Side-chain choices for a nanobody against an Enterobacterales antitoxin

This site poses a problem of mixed chemistry: hydrophobic side chains lie among acidic and basic ones, across both helices and loops. A binder has to cover the greasy surface while making up for the water it strips from nearby polar groups. The target is an antitoxin Xre/MbcA/ParS-like toxin-binding domain-containing protein from Enterobacterales, and the binder is a 115-residue nanobody (VHH). All structures and binding effects described here come from computational prediction, and none has been measured at the bench.

Target sequence, possibly one domain of the protein: MGLELDYIGDNAWNDLVKSFNEVYSNADVDILTEKMNGACDMAIVINGKIGLKGGLEWMKRKAKMLENIRPLDCLNDPELIKRLRQYLIELPC

Starting nanobody: QLQLVESGGGLVQAGGSMRLSCAASRNIIGISMGWHRQAPGKQRELVAKIDGDSILYADSVKGRFTISRDNTKNTVYLQMNSLKVEDTAVYYCAAFDYPDEDMYWGQGTQVTVSS

The predicted pose of the binder on its target:
Amino acid sequence: MGLELDYIGDNAWNDLVKSFNEVYSNADVDILTEKMNGACDMAIVINGKIGLKGGLEWMKRKAKMLENIRPLDCLNDPELIKRLRQYLIELPC
Amino acid sequence: QLQLVESGGGLVQAGGSMRLSCAASRNIIGISMGWHRQAPGKQRELVAKIDGDSILYADSVKGRFTISRDNTKNTVYLQMNSLKVEDTAVYYCAAFDYPDEDMYWGQGTQVTVSS
Repeated sequence: MGLELDYIGDNAWNDLVKSFNEVYSNADVDILTEKMNGACDMAIVINGKIGLKGGLEWMKRKAKMLENIRPLDCLNDPELIKRLRQYLIELPC
Repeated sequence: QLQLVESGGGLVQAGGSMRLSCAASRNIIGISMGWHRQAPGKQRELVAKIDGDSILYADSVKGRFTISRDNTKNTVYLQMNSLKVEDTAVYYCAAFDYPDEDMYWGQGTQVTVSS
């Protein structure tokens, strides 16, 4: 059990997504969205905080804050999605 | 490393206000800071987060709580207004240090809201 226990909630997550610009359909966000199995909201935050090149590398790397799994390993489990969202919330801009 | 010390907690009447402080042992510029709380029998929850100009609030506190930062004093604040009995919890200051991926926690300060 990890960061999913601290998850701030869906409304605050959506506020964060909005803060990274309403124009989330740019080419970089589209590429990240595909890699995130269609999760455009996460792609917008990854692009805003990390950028395309760094984001593609970041999603493949195991993270201590995710209990040593990759961001990509979180995408098919609702509780792990909360963990990943909270990790993205914790990352500094 | 980074040490965090909360202060300002105590007993307050419902409808009242209280300000929590979190003093950091070093410069907090570029560090993501937040306030978490844990009520009896509940899981800990993030209630407010500040990271540069980005501020987030949990639904349960939005409009009533305000997080702020004074970098010259290495201190983060939580101004809590319109307090409710359900705000009763131990409040923890937390900092996330991205390069090392370490979370730093204070020991907590008790906030008790009486009706």

Residues are numbered sequentially along each chain, with no antibody numbering scheme. Every mutation is in the binder, and each mutant is made from and compared with the working design, meaning the best one so far.

1. If I introduce p.Phe96Trp in CDR3, does predicted binding go down? Result: Yes, it drops sharply. Phe96 lies against the target's Met65, Glu90, Leu91 and Pro92, whereas the tryptophan mutant cannot be placed on the target with confidence. The double ring may be too large for a space that accommodates a phenyl group. The starting sequence remains the working design.

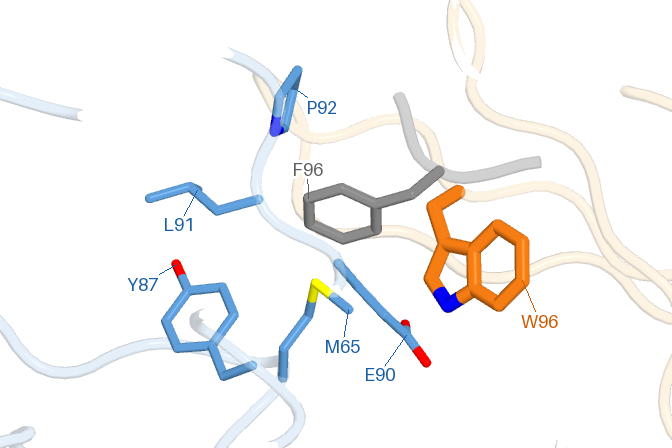
The p.Phe96Trp site, with the old side chain in gray, the new one in orange, and target Met65, Tyr87, Glu90, Leu91 and Pro92 in blue. The close-ups each come from a single predicted structure, whose polar contacts are dashed; some don't hold up in repeat predictions, and the text doesn't count them.

2. Could p.Met103Tyr in CDR3 give the binder a tighter hold on the target? Result: Yes, a much tighter hold is predicted. Methionine rests against the target's Met65 and Glu90. Tyrosine keeps both contacts, reaches target Leu3 and forms a hydrogen bond to Glu90, as does the binder's Ser32. Broader coverage and new polar partners for the carboxylate plausibly outweigh some packing lost by binder Asp51 and Phe96. This mutant becomes the working design.

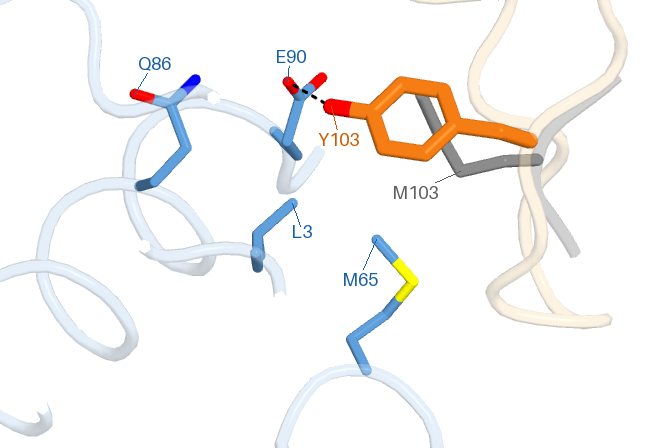
The p.Met103Tyr site with target Leu3, Met65, Gln86 and Glu90.

3. Would p.Leu56Tyr in CDR2 disrupt binding to the target? Result: Yes, modelled binding is severely disrupted. Leu56 nestles against a nonpolar patch formed by the target's Ala12, Leu16 and Ile89. With tyrosine, no reliable binding arrangement emerges, perhaps because a long, flat ring cannot follow these helices as a branched chain can. Leucine stays.

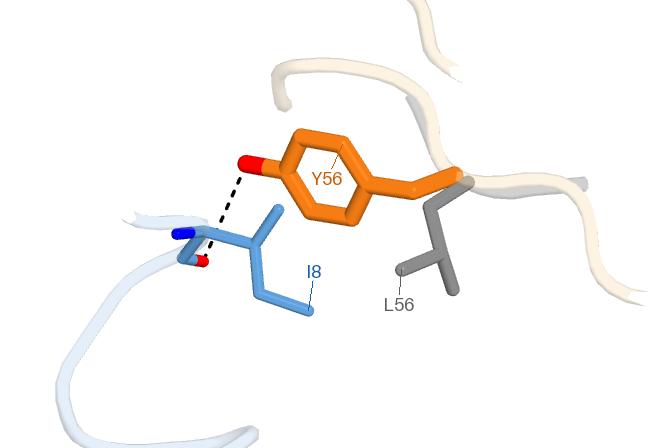
The p.Leu56Tyr site with target Ile8, the old binder laid onto the new pose.

4. So if I introduce p.Phe96Trp with Tyr103 now in place, does binding go down? Result: Yes, it falls steeply in the prediction. Here Phe96 contacts the target's Met65 and Glu90, and tryptophan again leaves the complex without a trustworthy pose. The change elsewhere in CDR3 apparently makes no room for the larger ring, and phenylalanine is kept.

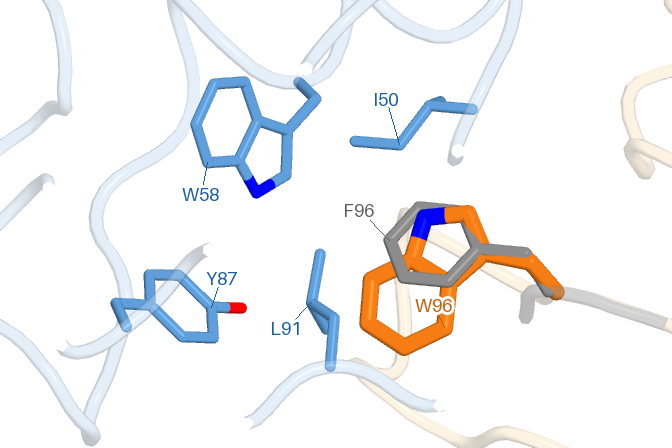
The p.Phe96Trp site with target Ile50, Trp58, Tyr87 and Leu91, the old binder laid onto the new pose.

5. Could p.Tyr98Asn in CDR3 tighten the binder's hold? Result: No, the predicted hold is far looser. Tyr98 covers Leu91 and Pro92 in the target's terminal loop, while the asparagine mutant has no dependable placement. Aromatic rings pack well against proline, and a short polar amide probably cannot replace that surface. Tyrosine stays.

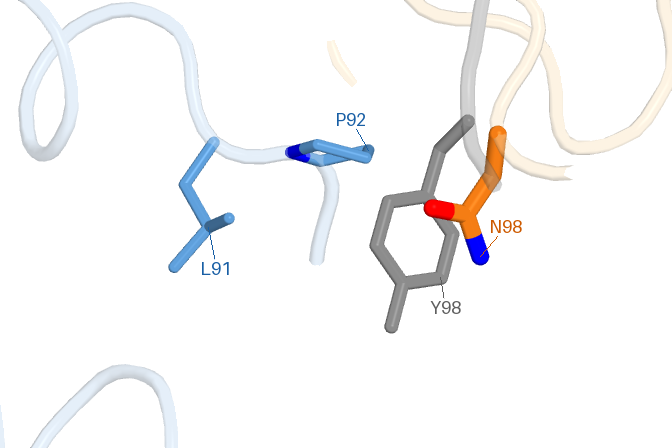
The p.Tyr98Asn site with target Leu91 and Pro92.

6. Would p.Gly30Asn in CDR1 disrupt binding? Result: Yes, computed binding suffers badly. Gly30 only grazes the target's Pro92. The mutant adopts a different pose, in which Asn30 makes marginal contact with target Lys53. So little is at stake locally that these contacts do not explain the loss. Glycine is retained.

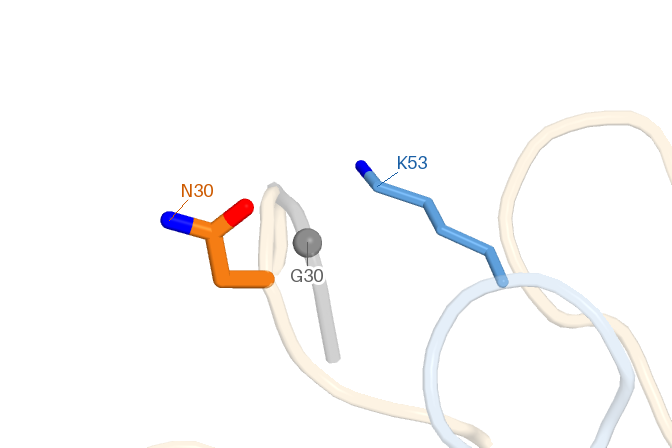
The p.Gly30Asn site with target Lys53, the old binder laid onto the new pose.

7. If I introduce p.Lys49Leu in CDR2, does binding go down? Result: No, it is predicted to hold steady. The binder's Lys49 forms a salt bridge with target Glu90, which leucine trades for packing against target Ile89. Among other shifts, binder Asp51 gains a salt bridge with the target's own Lys49. Gains and losses may roughly cancel, and the mutation is not carried forward.

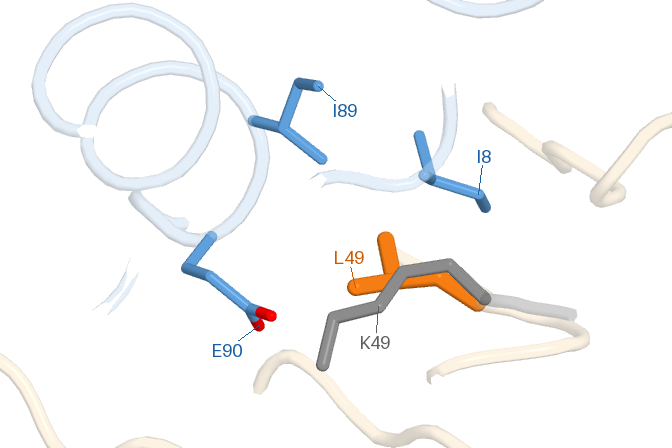
The p.Lys49Leu site with target Ile8, Ile89 and Glu90.

8. Could p.Ser54Ile in CDR2 give the binder a firmer grip? Result: Yes, the modelled grip is firmer. Serine scarcely reaches the target's Leu16 and Cys93, whereas isoleucine packs against both and against Phe20. Burying this hydrophobic patch is the likely benefit, and the gain comes even though binder Arg44 and His36 lose interactions with target Asp6. Ile54 joins Tyr103 in the working design.

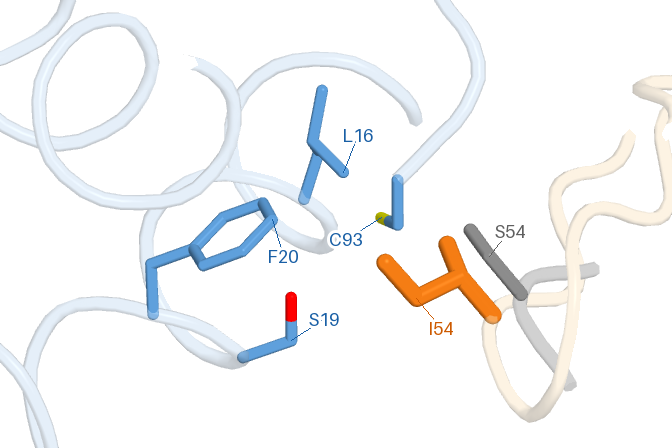
The p.Ser54Ile site with target Leu16, Ser19, Phe20 and Cys93.

9. Would p.Ser32Trp in CDR1 disrupt binding to the target? Result: Yes, a large disruption is predicted. Ser32 hydrogen-bonds to the backbone of target Glu90 and sits against Pro92. Tryptophan leans on Glu90 but makes neither original interaction, and binder Asp51 loses its salt bridge to target Lys49. This close approach seems to call for a small side chain, so serine stays.

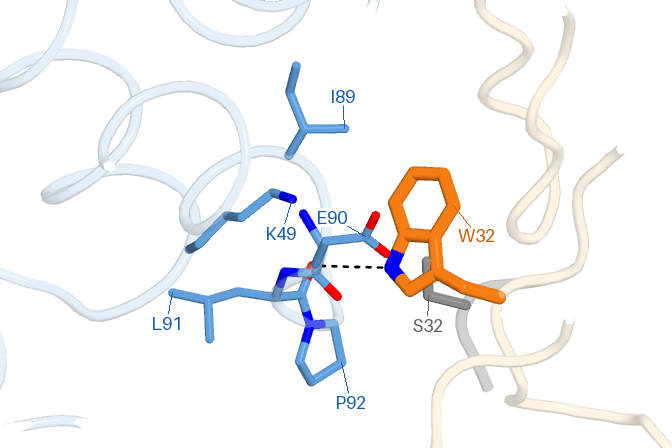
The p.Ser32Trp site with target Lys49, Ile89, Glu90, Leu91 and Pro92.

10. So if I introduce p.Leu56Phe in CDR2, does binding go down? Result: Yes, predicted binding drops a long way. Leucine's fit against the target's Ala12, Leu16 and Ile89 gives way to an uncertain pose. Phenylalanine lacks tyrosine's hydroxyl yet also fares badly, which points to ring size or shape as the shared problem. The working design keeps leucine.

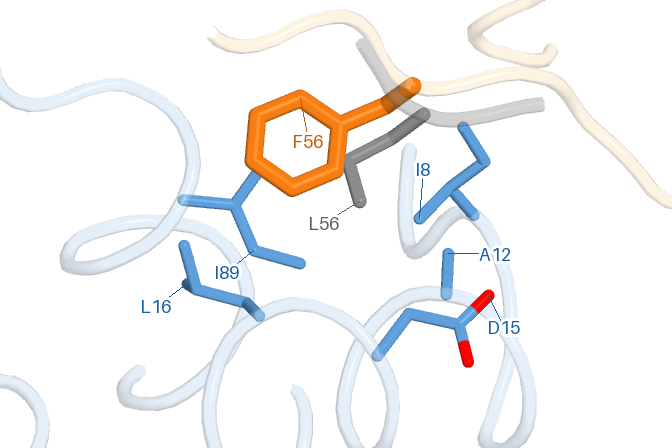
The p.Leu56Phe site with target Ile8, Ala12, Asp15, Leu16 and Ile89.

11. Could p.Tyr103Arg in CDR3 give a tighter hold? Result: No, the computed hold stays similar. Arginine gives up tyrosine's packing and hydrogen bond with target Glu90, but still touches Met65 and forms a salt bridge with target Asp6. One acidic partner appears to substitute for another. Tyrosine remains in place.

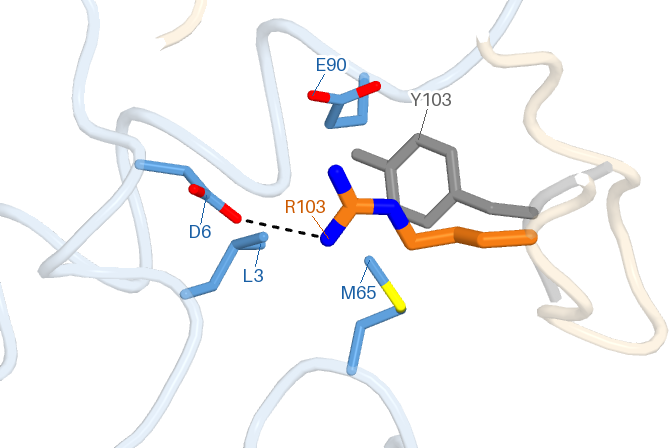
The p.Tyr103Arg site with target Leu3, Asp6, Met65 and Glu90.

12. Would p.Phe96Tyr in CDR3 disrupt binding? Result: Yes, binding is expected to weaken. The ring still meets the target's Met65 and Glu90 but loses Leu91, and binder Ser32, Asp51 and Glu101 each give up an interaction. The added hydroxyl may nudge the interface out of register, consistent with the tight space suggested by tryptophan. Phenylalanine stays.

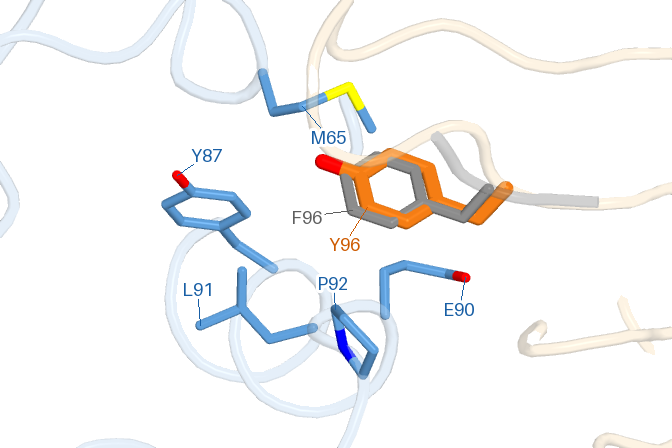
The p.Phe96Tyr site with target Met65, Tyr87, Glu90, Leu91 and Pro92.

13. If I introduce p.Gly30Asp in CDR1, does binding go down? Result: No, it holds steady in the prediction. Like glycine, aspartate merely brushes the target's Pro92. Since aspartate is about the size of asparagine, the earlier loss here is hard to blame on bulk or a strict need for glycine. The working design is unchanged.

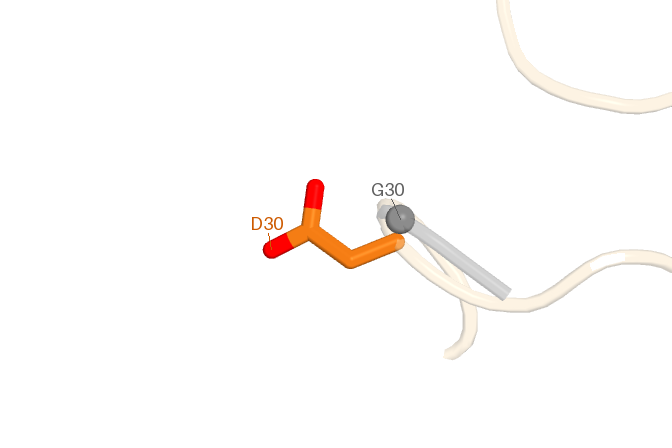
The p.Gly30Asp site, with no target residue close enough to be drawn.

14. Could p.Tyr103Phe in CDR3 strengthen the hold on the target? Result: No, the predicted hold is much the same. Removing the hydroxyl removes the hydrogen bond to target Glu90, while the ring lies against the target's Leu3, Met65 and Glu90. That bond therefore seems dispensable when ring packing remains. Tyrosine is kept.

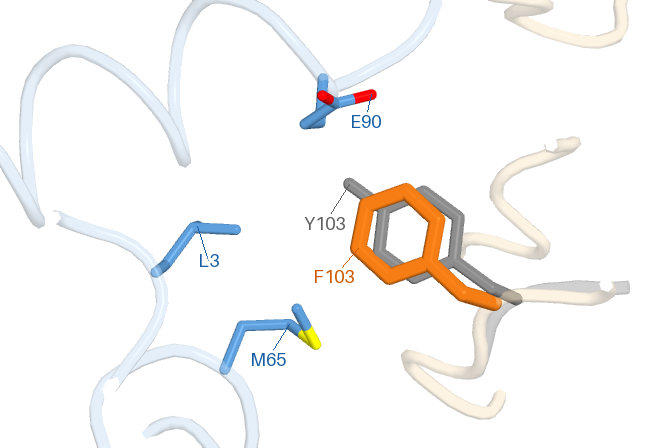
The p.Tyr103Phe site with target Leu3, Met65 and Glu90.

15. Would p.Lys49Met in CDR2 disrupt binding? Result: Yes, modelled binding is weaker. Methionine exchanges the salt bridge with target Glu90 for contact with Ile89, while binder Arg44 regains its bridge to target Asp6. Leucine makes the same local exchange without penalty in an earlier working design, so lost charge alone is not a full explanation. The binder keeps Lys49.

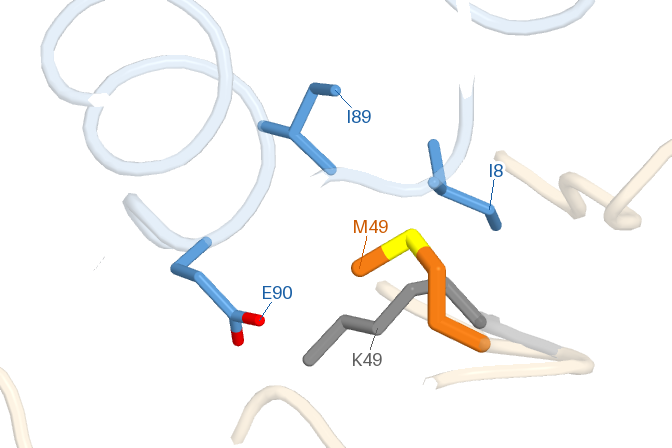
The p.Lys49Met site with target Ile8, Ile89 and Glu90.

16. So if I introduce p.Ser32Arg in CDR1, does binding go down? Result: Yes, the prediction shows a steep drop. Serine fits against the target's Glu90 backbone and Pro92, but the arginine mutant finds no convincing pose. As with tryptophan, bulk is the probable cause, whatever attraction the nearby glutamate might offer. Serine is retained.

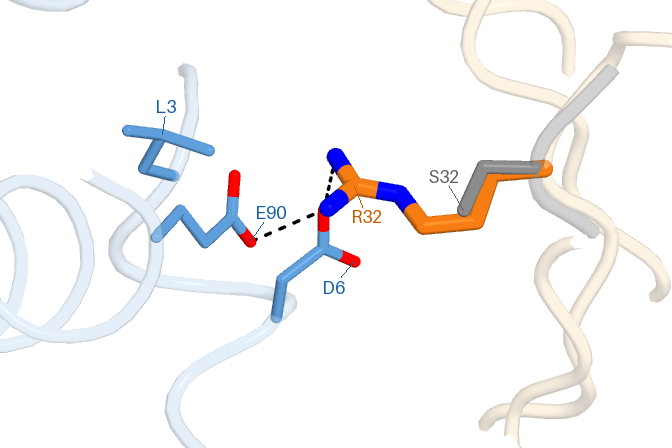
The p.Ser32Arg site with target Leu3, Asp6 and Glu90, the old binder laid onto the new pose.

17. Could p.Glu101Ile in CDR3 give the binder a tighter hold? Result: No, a far looser hold is predicted. Glu101 lies along the target loop from Ala63 to Met65, hydrogen-bonding to the backbone of Lys64 and Met65 and to target Tyr87. Isoleucine retains only contact with Met65, and binder Asp102 loses its salt bridge to Lys64. The carboxylate probably anchors this part of CDR3 through bonds a hydrocarbon cannot make. Glutamate stays.

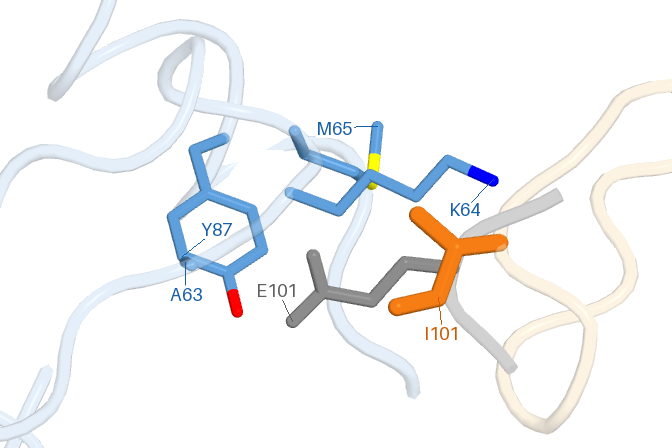
The p.Glu101Ile site with target Ala63, Lys64, Met65 and Tyr87.

18. Would p.Tyr103Lys in CDR3 disrupt binding to the target? Result: No, predicted binding looks undisturbed. Tyrosine's hydrogen bond and its packing against target Met65 and Glu90 are replaced by a salt bridge to Glu90, and binder His36 gains packing with target Asp6. Charge pairing seems able to compensate for the ring, as with arginine. The mutation is not adopted.

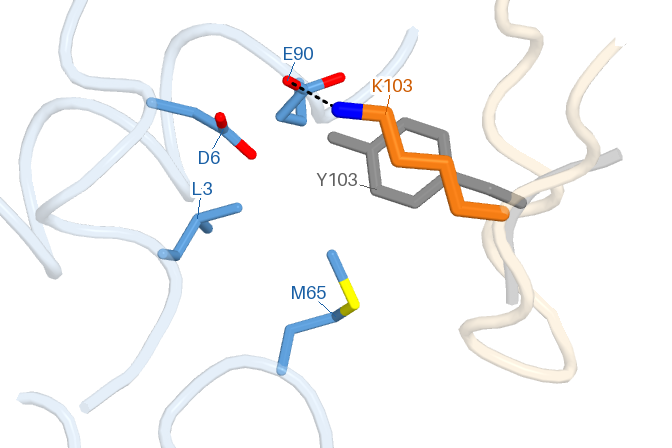
The p.Tyr103Lys site with target Leu3, Asp6, Met65 and Glu90.

19. If I introduce p.Asp51Val in CDR2, does binding go down? Result: No, predicted binding goes up. Asp51 pairs with the target's Lys49, rests on Pro92 and Cys93, and hydrogen-bonds to the Cys93 backbone. Valine only skims this region. Elsewhere, binder Ser32 moves its hydrogen bond from the backbone to the side chain of target Glu90, binder His36 bonds to target Asp6, and binder Leu56 and Tyr103 lose some packing. The contacts do not clearly explain the gain, though partly burying aspartate's charge may cost more than its bonds repay. Val51 is carried forward.

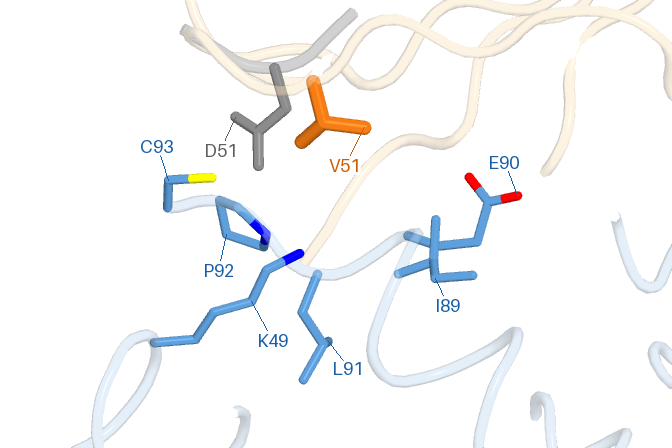
The p.Asp51Val site with target Lys49, Ile89, Glu90, Leu91, Pro92 and Cys93.

The best design overall is p.Asp51Val/p.Ser54Ile/p.Met103Tyr. It is predicted to bind far better than the starting nanobody, and its interface is modelled with confidence.

Final sequence: QLQLVESGGGLVQAGGSMRLSCAASRNIIGISMGWHRQAPGKQRELVAKIVGDIILYADSVKGRFTISRDNTKNTVYLQMNSLKVEDTAVYYCAAFDYPDEDYYWGQGTQVTVSS

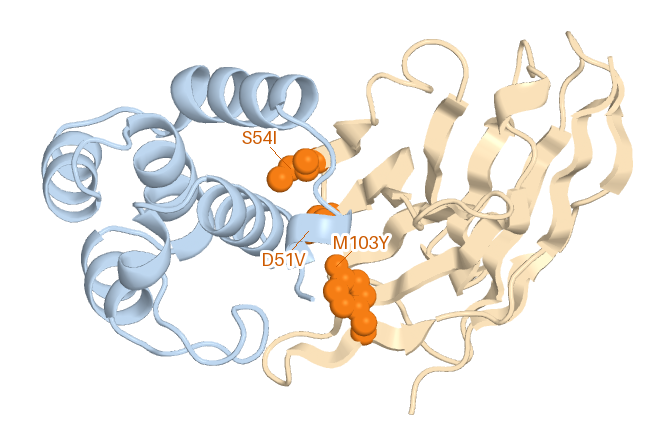
The whole final complex, with the target in pale blue, the binder in pale orange and the side chains that differ from the start as orange spheres.

What does this target want from a binder? In CDR3, the predictions favor Phe96 against the target's Met65 and Glu90, Tyr98 over its Leu91 and Pro92, and the Glu101 carboxylate bonded to its Tyr87 and the backbone of Lys64 and Met65. Binder position 103 allows more choice: tyrosine does much better than methionine, and phenylalanine, arginine and lysine each roughly match tyrosine, suggesting that either a ring or a positive charge serves.

In CDR2, they favor branched aliphatic side chains: Ile54 on the target's Leu16, Phe20 and Cys93, Leu56 on its Ala12 and Ile89, and valine over aspartate at position 51. The binder's Lys49 and its small CDR1 residue Ser32 supply polar partners for target Glu90, although leucine is tolerated at 49 in the one setting tried. Other modelled contacts, untested by mutation, join binder His36 and Arg44 to target Asp6, binder Leu46 to target Ile8, binder Asp59 to target Asn11, binder Lys62 to target Asp15, and binder Asp102 to target Lys64.

On the binder, the predictions argue against bulky residues at 32, aromatic rings at 56, rings larger than phenylalanine's at 96, asparagine at 30 or 98, methionine at 49, and a hydrophobic replacement for Glu101. They favor adding nonpolar surface where a short side chain leaves a greasy patch uncovered, while preserving size and hydrogen bonding where the fit is already close.